The starting design is a 64-residue minibinder against the gamma subunit of a bacterial acetone carboxylase, and it has no well-defined position on that target. All structures and outcomes here reflect how a computer model sees the interface, and none comes from an experiment.

Target sequence: MSVSHDINTLRELKDGKLSFEKLHGLISGFKDADRFDKMVQIWQESVEWDDPILLPLAEHLFVVRKPDGRRVVKSTWGYEYCEAQENWKLHAKVFVRDTEELINEIYPDKLGCDPEWMQLREYYDPLSGTLLEVEVVPPGYPIVHDFKPDIDTFYRDWLGRPVP

Starting design: MKFTEQEIRDLEHKRFLMQPRNPGQQVDENIYVKFVRAKGRFYFVFFENDGDDIHVLDIIELFN

Here is the predicted structure of the unmutated complex.
């Protein structure tokens, strides 16, 4: 596959200037390990802080390495949630939509849920105020740690190398 | 990793793709991409969202 890998192509992707055909072709054209490294490079260039990104957790959440060697969960805007093995959701700003009025602010009646059976739980980045994740959960459902990344195993088993 | 037809339907009906305040990155008229965690892995999900319905167009795994 012959795809441009120059800095201009990466900047166009960062700036949201690539069309669907070009973006889809770029991502699908990367090899497994190369795709990971290329996307990490793109995310690293999209943030203003210098901590190396080790693993994405979500669009705006990353596990990074700190100068002292710790691995912490950090947002695009620089908020540091916790150590990588802990649940970042416990450190986010949580808003619960548990009434018809609150649910209808986001989803019109045809798309809403019955708040007696399900609630919308929203997780916001405390620094930027950006919505990070929405869960649809029964009333009283606990905030679970639904993704515990084993970074060392991921790098060894899927990438074939140690964590940098 | 392949998604089954039911898993694709689940994505299309899940309210997190259908988020007016966080619609994903627009890459064409009514076409968006979101970075989604599912099945213990990460994916780019390309989808059409016309305000009423979502149709998954493709799913590309980040790591494999």
């Amino acid at each position: 596959m012959s795809v441009s890998h120059d800095i201009n192509t990466l900047r166009e992707l960062k700036d949201g200037k690539l069309s669907f055909e070009k973006l889809h072709g770029l991502i699908s054209g990367f090899k497994d390990a190369d795709r990971f490294d290329k996307m990490v490079q793109i995310w690293q260039e999209s943030v203003e802080w210098d901590d190396p990104i080790l693993l994405p957790l979500a669009e705006h959440l990353f596990v990074v390495r700190k100068p002292d060697g710790r691995r912490v969960v950090k947002s695009t805007w620089g908020y540091e949630y916790c150590e990588a093995q802990e649940n970042w959701k416990l450190h986010a700003k949580v808003f619960v939509r548990d009434t018809e009025e609150l649910i209808n602010e986001i989803y019109p009646d045809k798309l809403g849920c019955d708040p007696e059976w399900m609630q919308l739980r929203e997780y916001y980045d405390p620094l930027s105020g950006t919505l990070l994740e929405v869960e649809v959960v029964p009333p009283g459902y606990p905030i679970v740690h639904d993704f515990k990344p084993d970074i060392d195993t991921f790098y060894r088993d899927w990438l074939g190398r140690p964590v940098p | 990793m392949k998604f089954t037809e039911q898993e694709i339907r689940d994505l299309e009906h899940k309210r997190f793709l259908m988020q007016p305040r966080n619609p994903g990155q627009q890459v064409d008229e009514n076409i968006y991409v979101k970075f989604v965690r599912a099945k213990g892995r990460f994916y780019f999900v390309f989808f059409e969202n016309d305000g009423d319905d979502i149709h998954v167009l493709d799913i590309i795994e980040l790591f494999n």

Each design is compared with the parent sequence, the best one up to that point. Mutations always refer to the binder.

## Design 1

K34R, F42W and F63M together are predicted to impair binding. They lie in the second strand, the third strand and the C-terminal loop, respectively. Neither version settles into a reliable pose, so contacts cannot explain the difference.

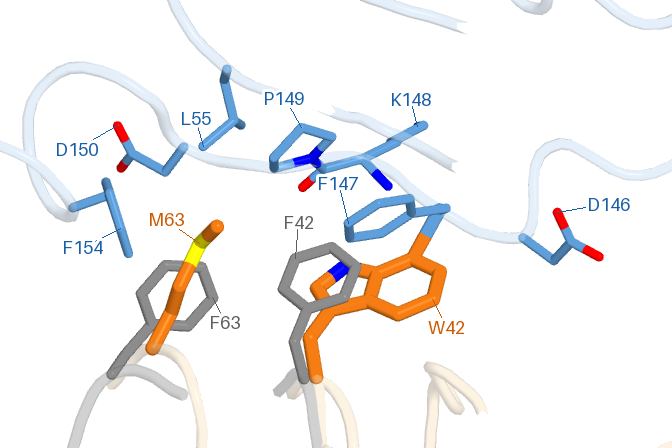
F42W and F63M, with the old binder laid onto the new pose, show old side chains in gray, new ones in orange and target residues, including Leu55, Phe147 and Phe154, in blue. The close-ups each come from a single predicted structure, whose polar contacts are dashed; the text goes by what most predictions agree on, which may be fewer bonds.

## Design 2

F42H with F44A is computed to be unfavorable. Both mutations reduce the hydrophobic surface of the third strand, but the placement remains too uncertain to identify a lost contact.

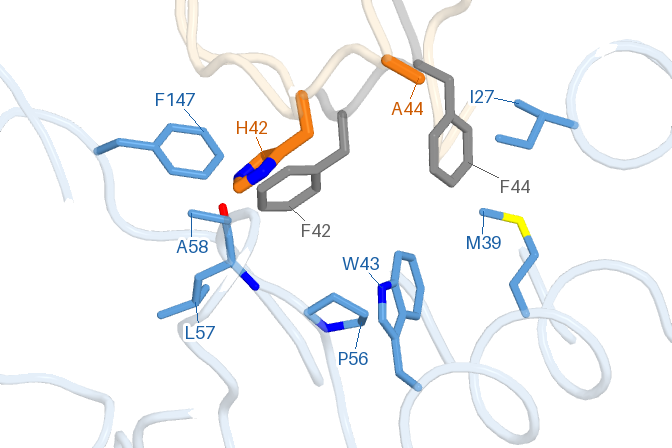
F42H and F44A are shown with target Ile27, Met39, Trp43 and Pro56.

## Design 3

The combination of D28E, F35Y and F44I is predicted to be harmful. These mutations fall in the first three strands, and again there is no dependable pose to interpret. The starting design remains the parent sequence.

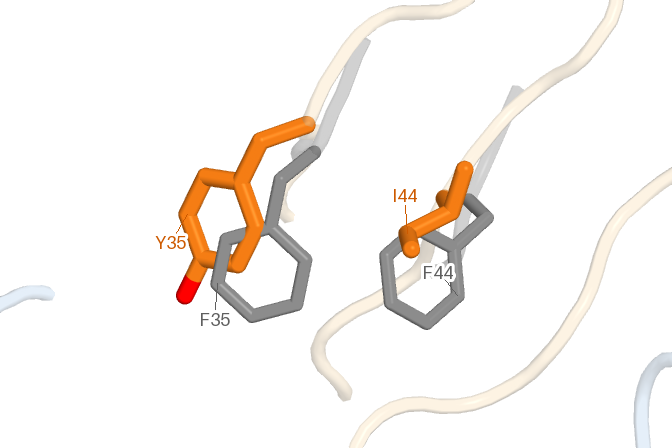
F35Y and F44I appear with the old binder laid onto the new pose and no target residue close enough to draw.

## Design 4

K34E with F42W is predicted to improve binding greatly, and a defined pose emerges. Binder Trp42 packs against target Leu55 and Phe154 and hydrogen-bonds to the backbone of Pro56, while binder Glu34 only grazes target Glu59. Tryptophan offers a broad nonpolar face and a ring NH that phenylalanine lacks, which plausibly suits this site. It does not guarantee a pose, however, since design 1 also contains it. Both mutations enter the parent sequence.

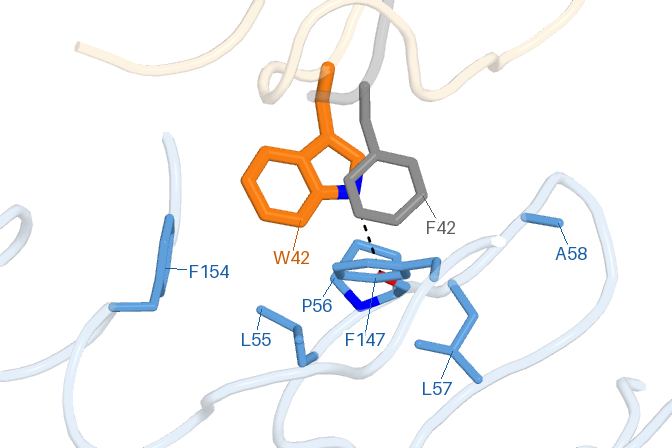
F42W is shown with target Leu55, Pro56, Phe147 and Phe154.

## Design 5

Q25L with F35M is computed to be unfavorable. Binder Leu25, in the first strand, brushes target Leu13 and Glu59, where glutamine had no steady contact. Met35 keeps the phenylalanine's packing against target Trp43, Pro56 and Ala58 but loses Glu59. Binder Trp42 also shifts toward target Leu57, giving up Phe154 and its hydrogen bond, so either mutation may be unsettling that site.

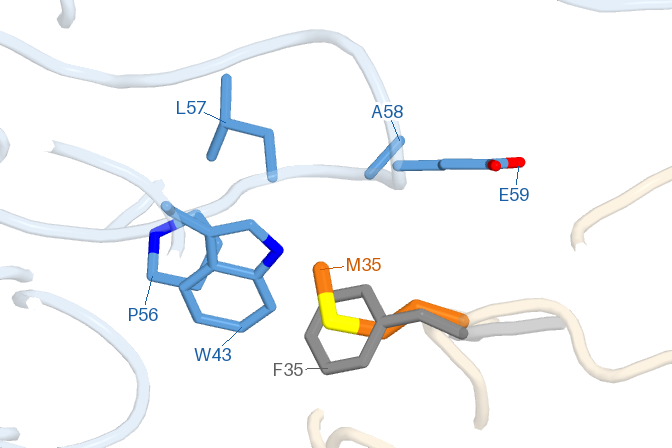
F35M is shown with target Trp43, Pro56, Ala58 and Glu59.

## Design 6

F16N and F63M are jointly predicted to be helpful. In the binder's helix, Asn16 loses the packing that phenylalanine made against target Tyr107. Met63 keeps target Phe36 and exchanges Met39 and Trp43 for Phe154 and Trp158, while binder Leu62 gains contact with Phe36 and Met39. A flexible methionine may let the tail fit better among these aromatic rings, though its effect is not isolated. Both mutations are carried forward.

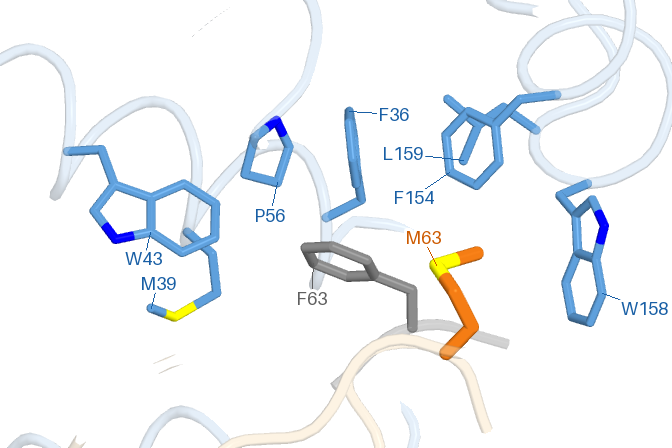
F63M is shown with target Phe36, Met39, Trp43, Phe154 and Trp158.

## Design 7

W42F with F44L is predicted to impair binding. Binder Phe42 still packs against target Leu55 and Phe154 but loses Phe147 and the hydrogen bond to Pro56. Leu44 retains target Ile27 and Met39 but no longer reaches Trp43. The smaller side chains probably fill this hydrophobic region less well, and a new salt bridge from binder Arg15 to target Glu59 does not compensate.

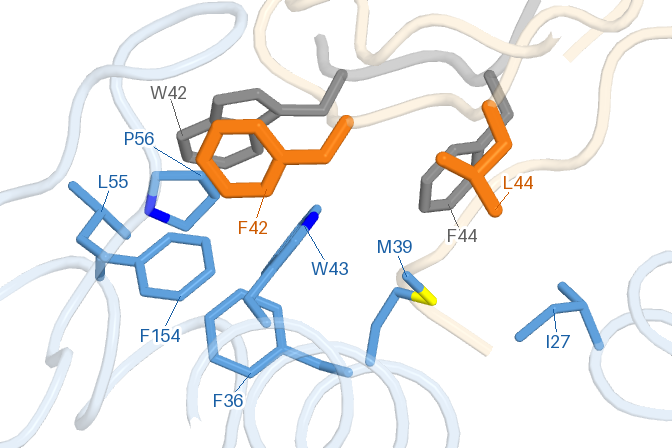
W42F and F44L are shown with target Ile27, Met39, Trp43, Leu55, Pro56 and Phe154.

## Design 8

H13M, L17Q and V33A together are computed to be strongly unfavorable. In the helix, Met13 loses a marginal contact with target Leu111. Binder Leu17 had packed against target Tyr107 and Val134, with a backbone hydrogen bond to Tyr107, whereas the polar Gln17 only skims them. In the second strand, the small Ala33 loses target Leu23. Binder Arg21 also gives up hydrogen bonds to target Tyr107 and Tyr124, so the cost may be spread over several sites.

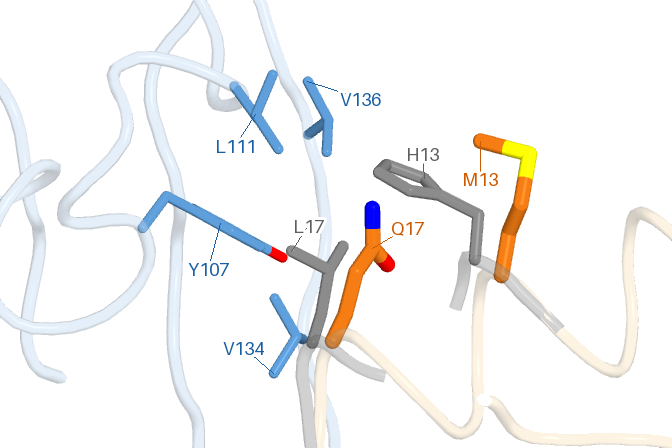
L17Q and H13M are shown with target Tyr107, Leu111, Val134 and Val136.

## Design 9

L17F with M18F is predicted to be very harmful, and the defined pose disappears. In the parent sequence, binder Leu17 rests on target Tyr107 and Val134, and Met18 lies along target Leu131 to Val134. Both mutations preserve hydrophobicity, which suggests that rigid rings are the wrong shape for one or both sites.

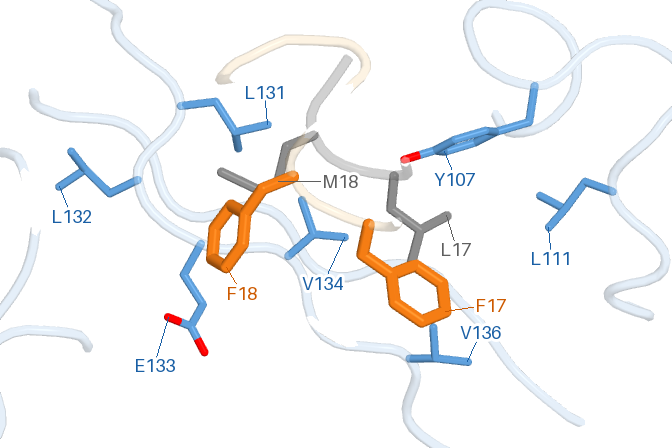
L17F and M18F are shown with target Tyr107, Leu131, Leu132, Glu133 and Val134.

## Design 10

Q25K alone is predicted to impair binding severely. Binder Gln25 had only a glancing contact with target Glu59. Lysine packs against target Leu13 instead, with no salt bridge to the glutamate, and binder Trp42 loses its hydrogen bond to Pro56. That bond is also lost in design 5, so replacing Gln25 may disturb the pose indirectly, although the contacts do not fully explain so large an effect.

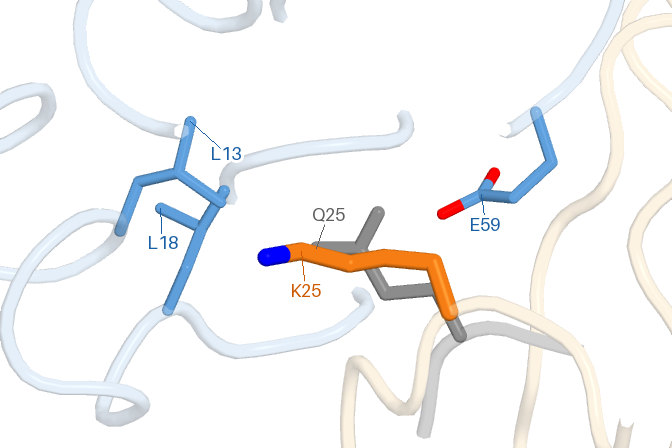
Q25K is shown with target Leu13, Leu18 and Glu59.

## Design 11

The single mutation F46Y is computed to be favorable. In the third strand, binder Phe46 had packed against target Phe20, His24 and Ile27. Tyrosine packs against Phe20 and Leu23 and hydrogen-bonds to the Leu23 backbone. The added hydroxyl may suit a site where nonpolar side chains adjoin accessible backbone, although the bond does not persist in later models. Tyr46 joins the parent sequence.

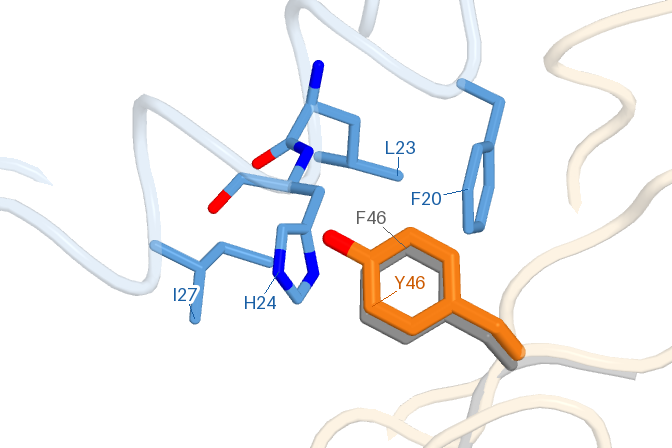
F46Y is shown with target Phe20, Leu23, His24 and Ile27.

## Design 12

R15L, N16F and E34R together are predicted to improve binding. Helix position 15 has no steady target contact before or after. Binder Asn16 had just grazed target Lys110, whereas the restored phenylalanine packs against Ile106 and Tyr107. Arg34 replaces a like charge near target Glu59 with packing and a salt bridge. These gains plausibly outweigh the loss of binder Lys14's salt bridge to target Glu133 and Met18's contact with Val134. All three mutations are kept.

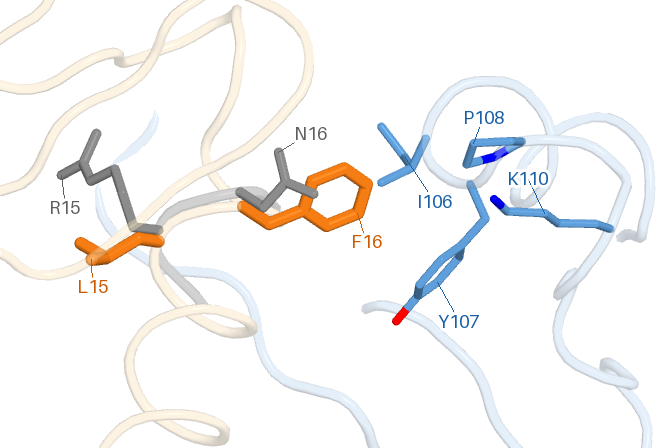
N16F and R15L are shown with target Ile106, Tyr107, Pro108 and Lys110.

## Design 13

W42I with F44Q is computed to be highly unfavorable. Binder Ile42 keeps target Leu55 and Phe147 but loses Phe154 and Pro56, including the hydrogen bond. Gln44 bonds to target Arg35 in place of packing against Ile27, Met39 and Trp43. The salt bridge from binder Arg34 also breaks. As in design 7, this region appears to prefer large aromatic side chains.

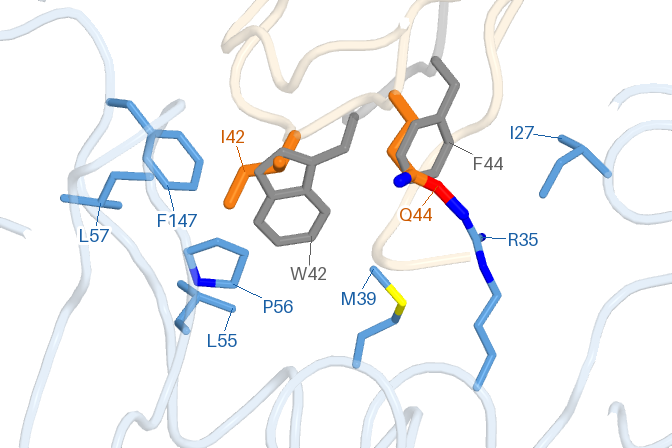
W42I and F44Q are shown with target Ile27, Arg35, Met39, Leu55, Pro56 and Phe147.

## Design 14

N22W, R34N and Y46V are predicted to be very harmful in combination, leaving no reliable pose. In the parent sequence, the binder's loop residue Asn22 hydrogen-bonds to the backbone of target Leu131, Arg34 pairs with Glu59, and Tyr46 packs against Phe20 and Leu23. The mutations respectively add bulk, remove a charge and remove a ring, and any of these could be responsible.

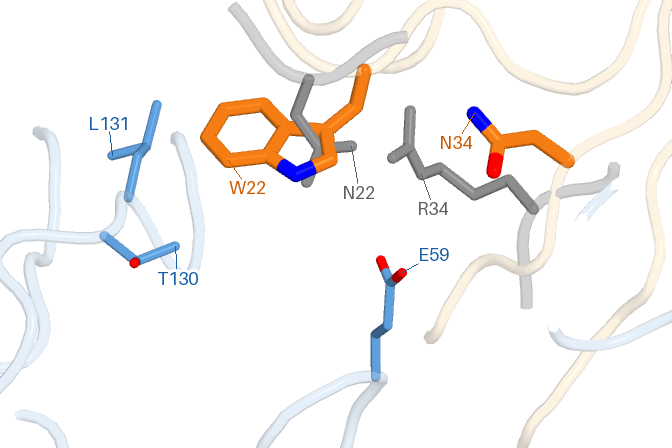
N22W and R34N are shown with target Glu59, Thr130 and Leu131.

## Design 15

R34K with M63F is predicted to impair binding substantially. Binder Lys34 keeps the salt bridge to target Glu59 but loses the packing, and neighboring Phe35 loses its backbone hydrogen bond there. Phe63 contacts target Phe36 and Trp43 instead of reaching Phe154 and Trp158, and binder Leu62 leaves Phe36. This largely undoes the tail arrangement of design 6 and supports a preference for methionine, although Lys34 may share the cost.

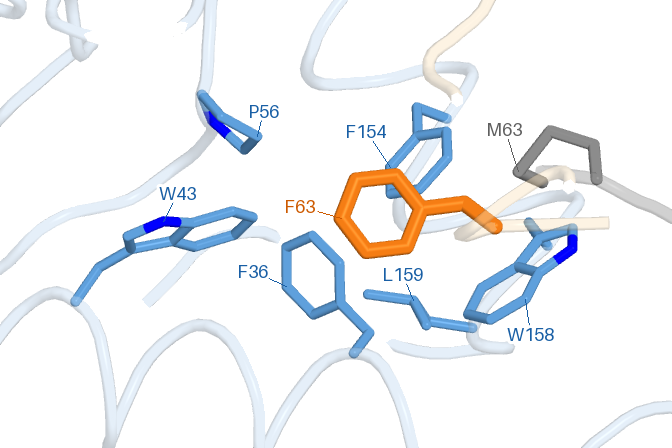
M63F is shown with target Phe36, Trp43, Phe154 and Trp158.

## Design 16

F44M with N64G is computed to be strongly unfavorable. Binder Met44 contacts target Leu13 instead of Ile27, Met39 and Trp43, while the terminal residue merely trades a faint contact with Arg35 for one with Trp158. Binder Trp42 loses target Leu55 and its hydrogen bond to Pro56, suggesting that the ring of Phe44 helps hold the strand in place.

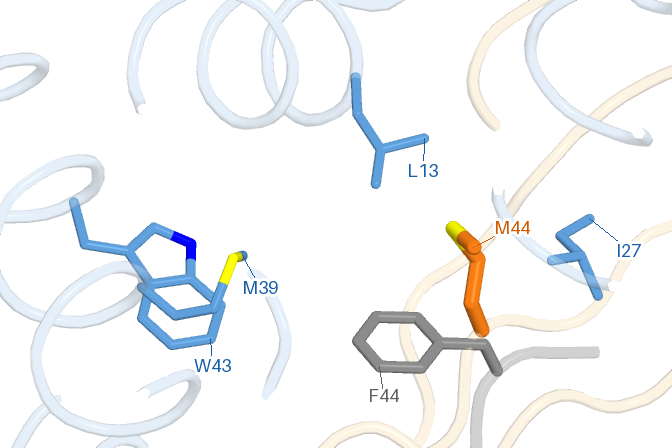
F44M is shown with target Leu13, Ile27, Met39 and Trp43.

## The final design

Design 12 is the best overall, with a confidently modelled interface and far better predicted binding than the start. It carries R15L, K34R, F42W, F46Y and F63M. Three of these make up the unfavorable design 1, so their value appears to depend on the surrounding sequence.

Final sequence: MKFTEQEIRDLEHKLFLMQPRNPGQQVDENIYVRFVRAKGRWYFVYFENDGDDIHVLDIIELMN

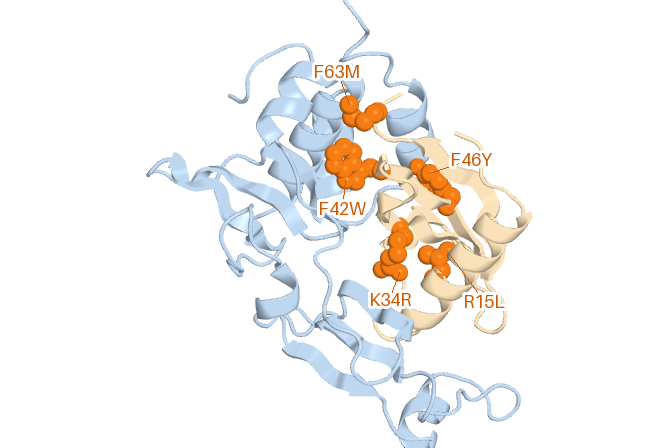
The final complex shows the target in pale blue, the binder in pale orange and side chains that differ from the start as orange spheres.

## What the target wants

The predictions favor an aromatic third strand in the binder. Trp42 sits against target Leu55, Phe147 and Phe154 and bonds to the Pro56 backbone, Phe44 covers Ile27, Met39 and Trp43, and Tyr46 meets Phe20 and Leu23. In the second strand, they favor Phe35 against target Trp43 and Pro56, and Arg34 paired with Glu59. In the tail, a flexible Met63 suits target Phe36, Phe154 and Trp158.

The binder's helix supplies another hydrophobic patch, with Phe16 on target Ile106 and Tyr107, Leu17 on Tyr107 and Val134, and Met18 along Leu131 to Glu133. Beside it, binder Arg21 pairs with target Glu122, and Asn22 bonds to the Leu131 backbone.

The predictions disfavor smaller or polar replacements at binder positions 42 and 44, phenylalanines at 17 and 18 together, and lysine at 25. Only Q25K and F46Y are tested alone, so the other preferences are inferred from combined mutations and modelled contacts.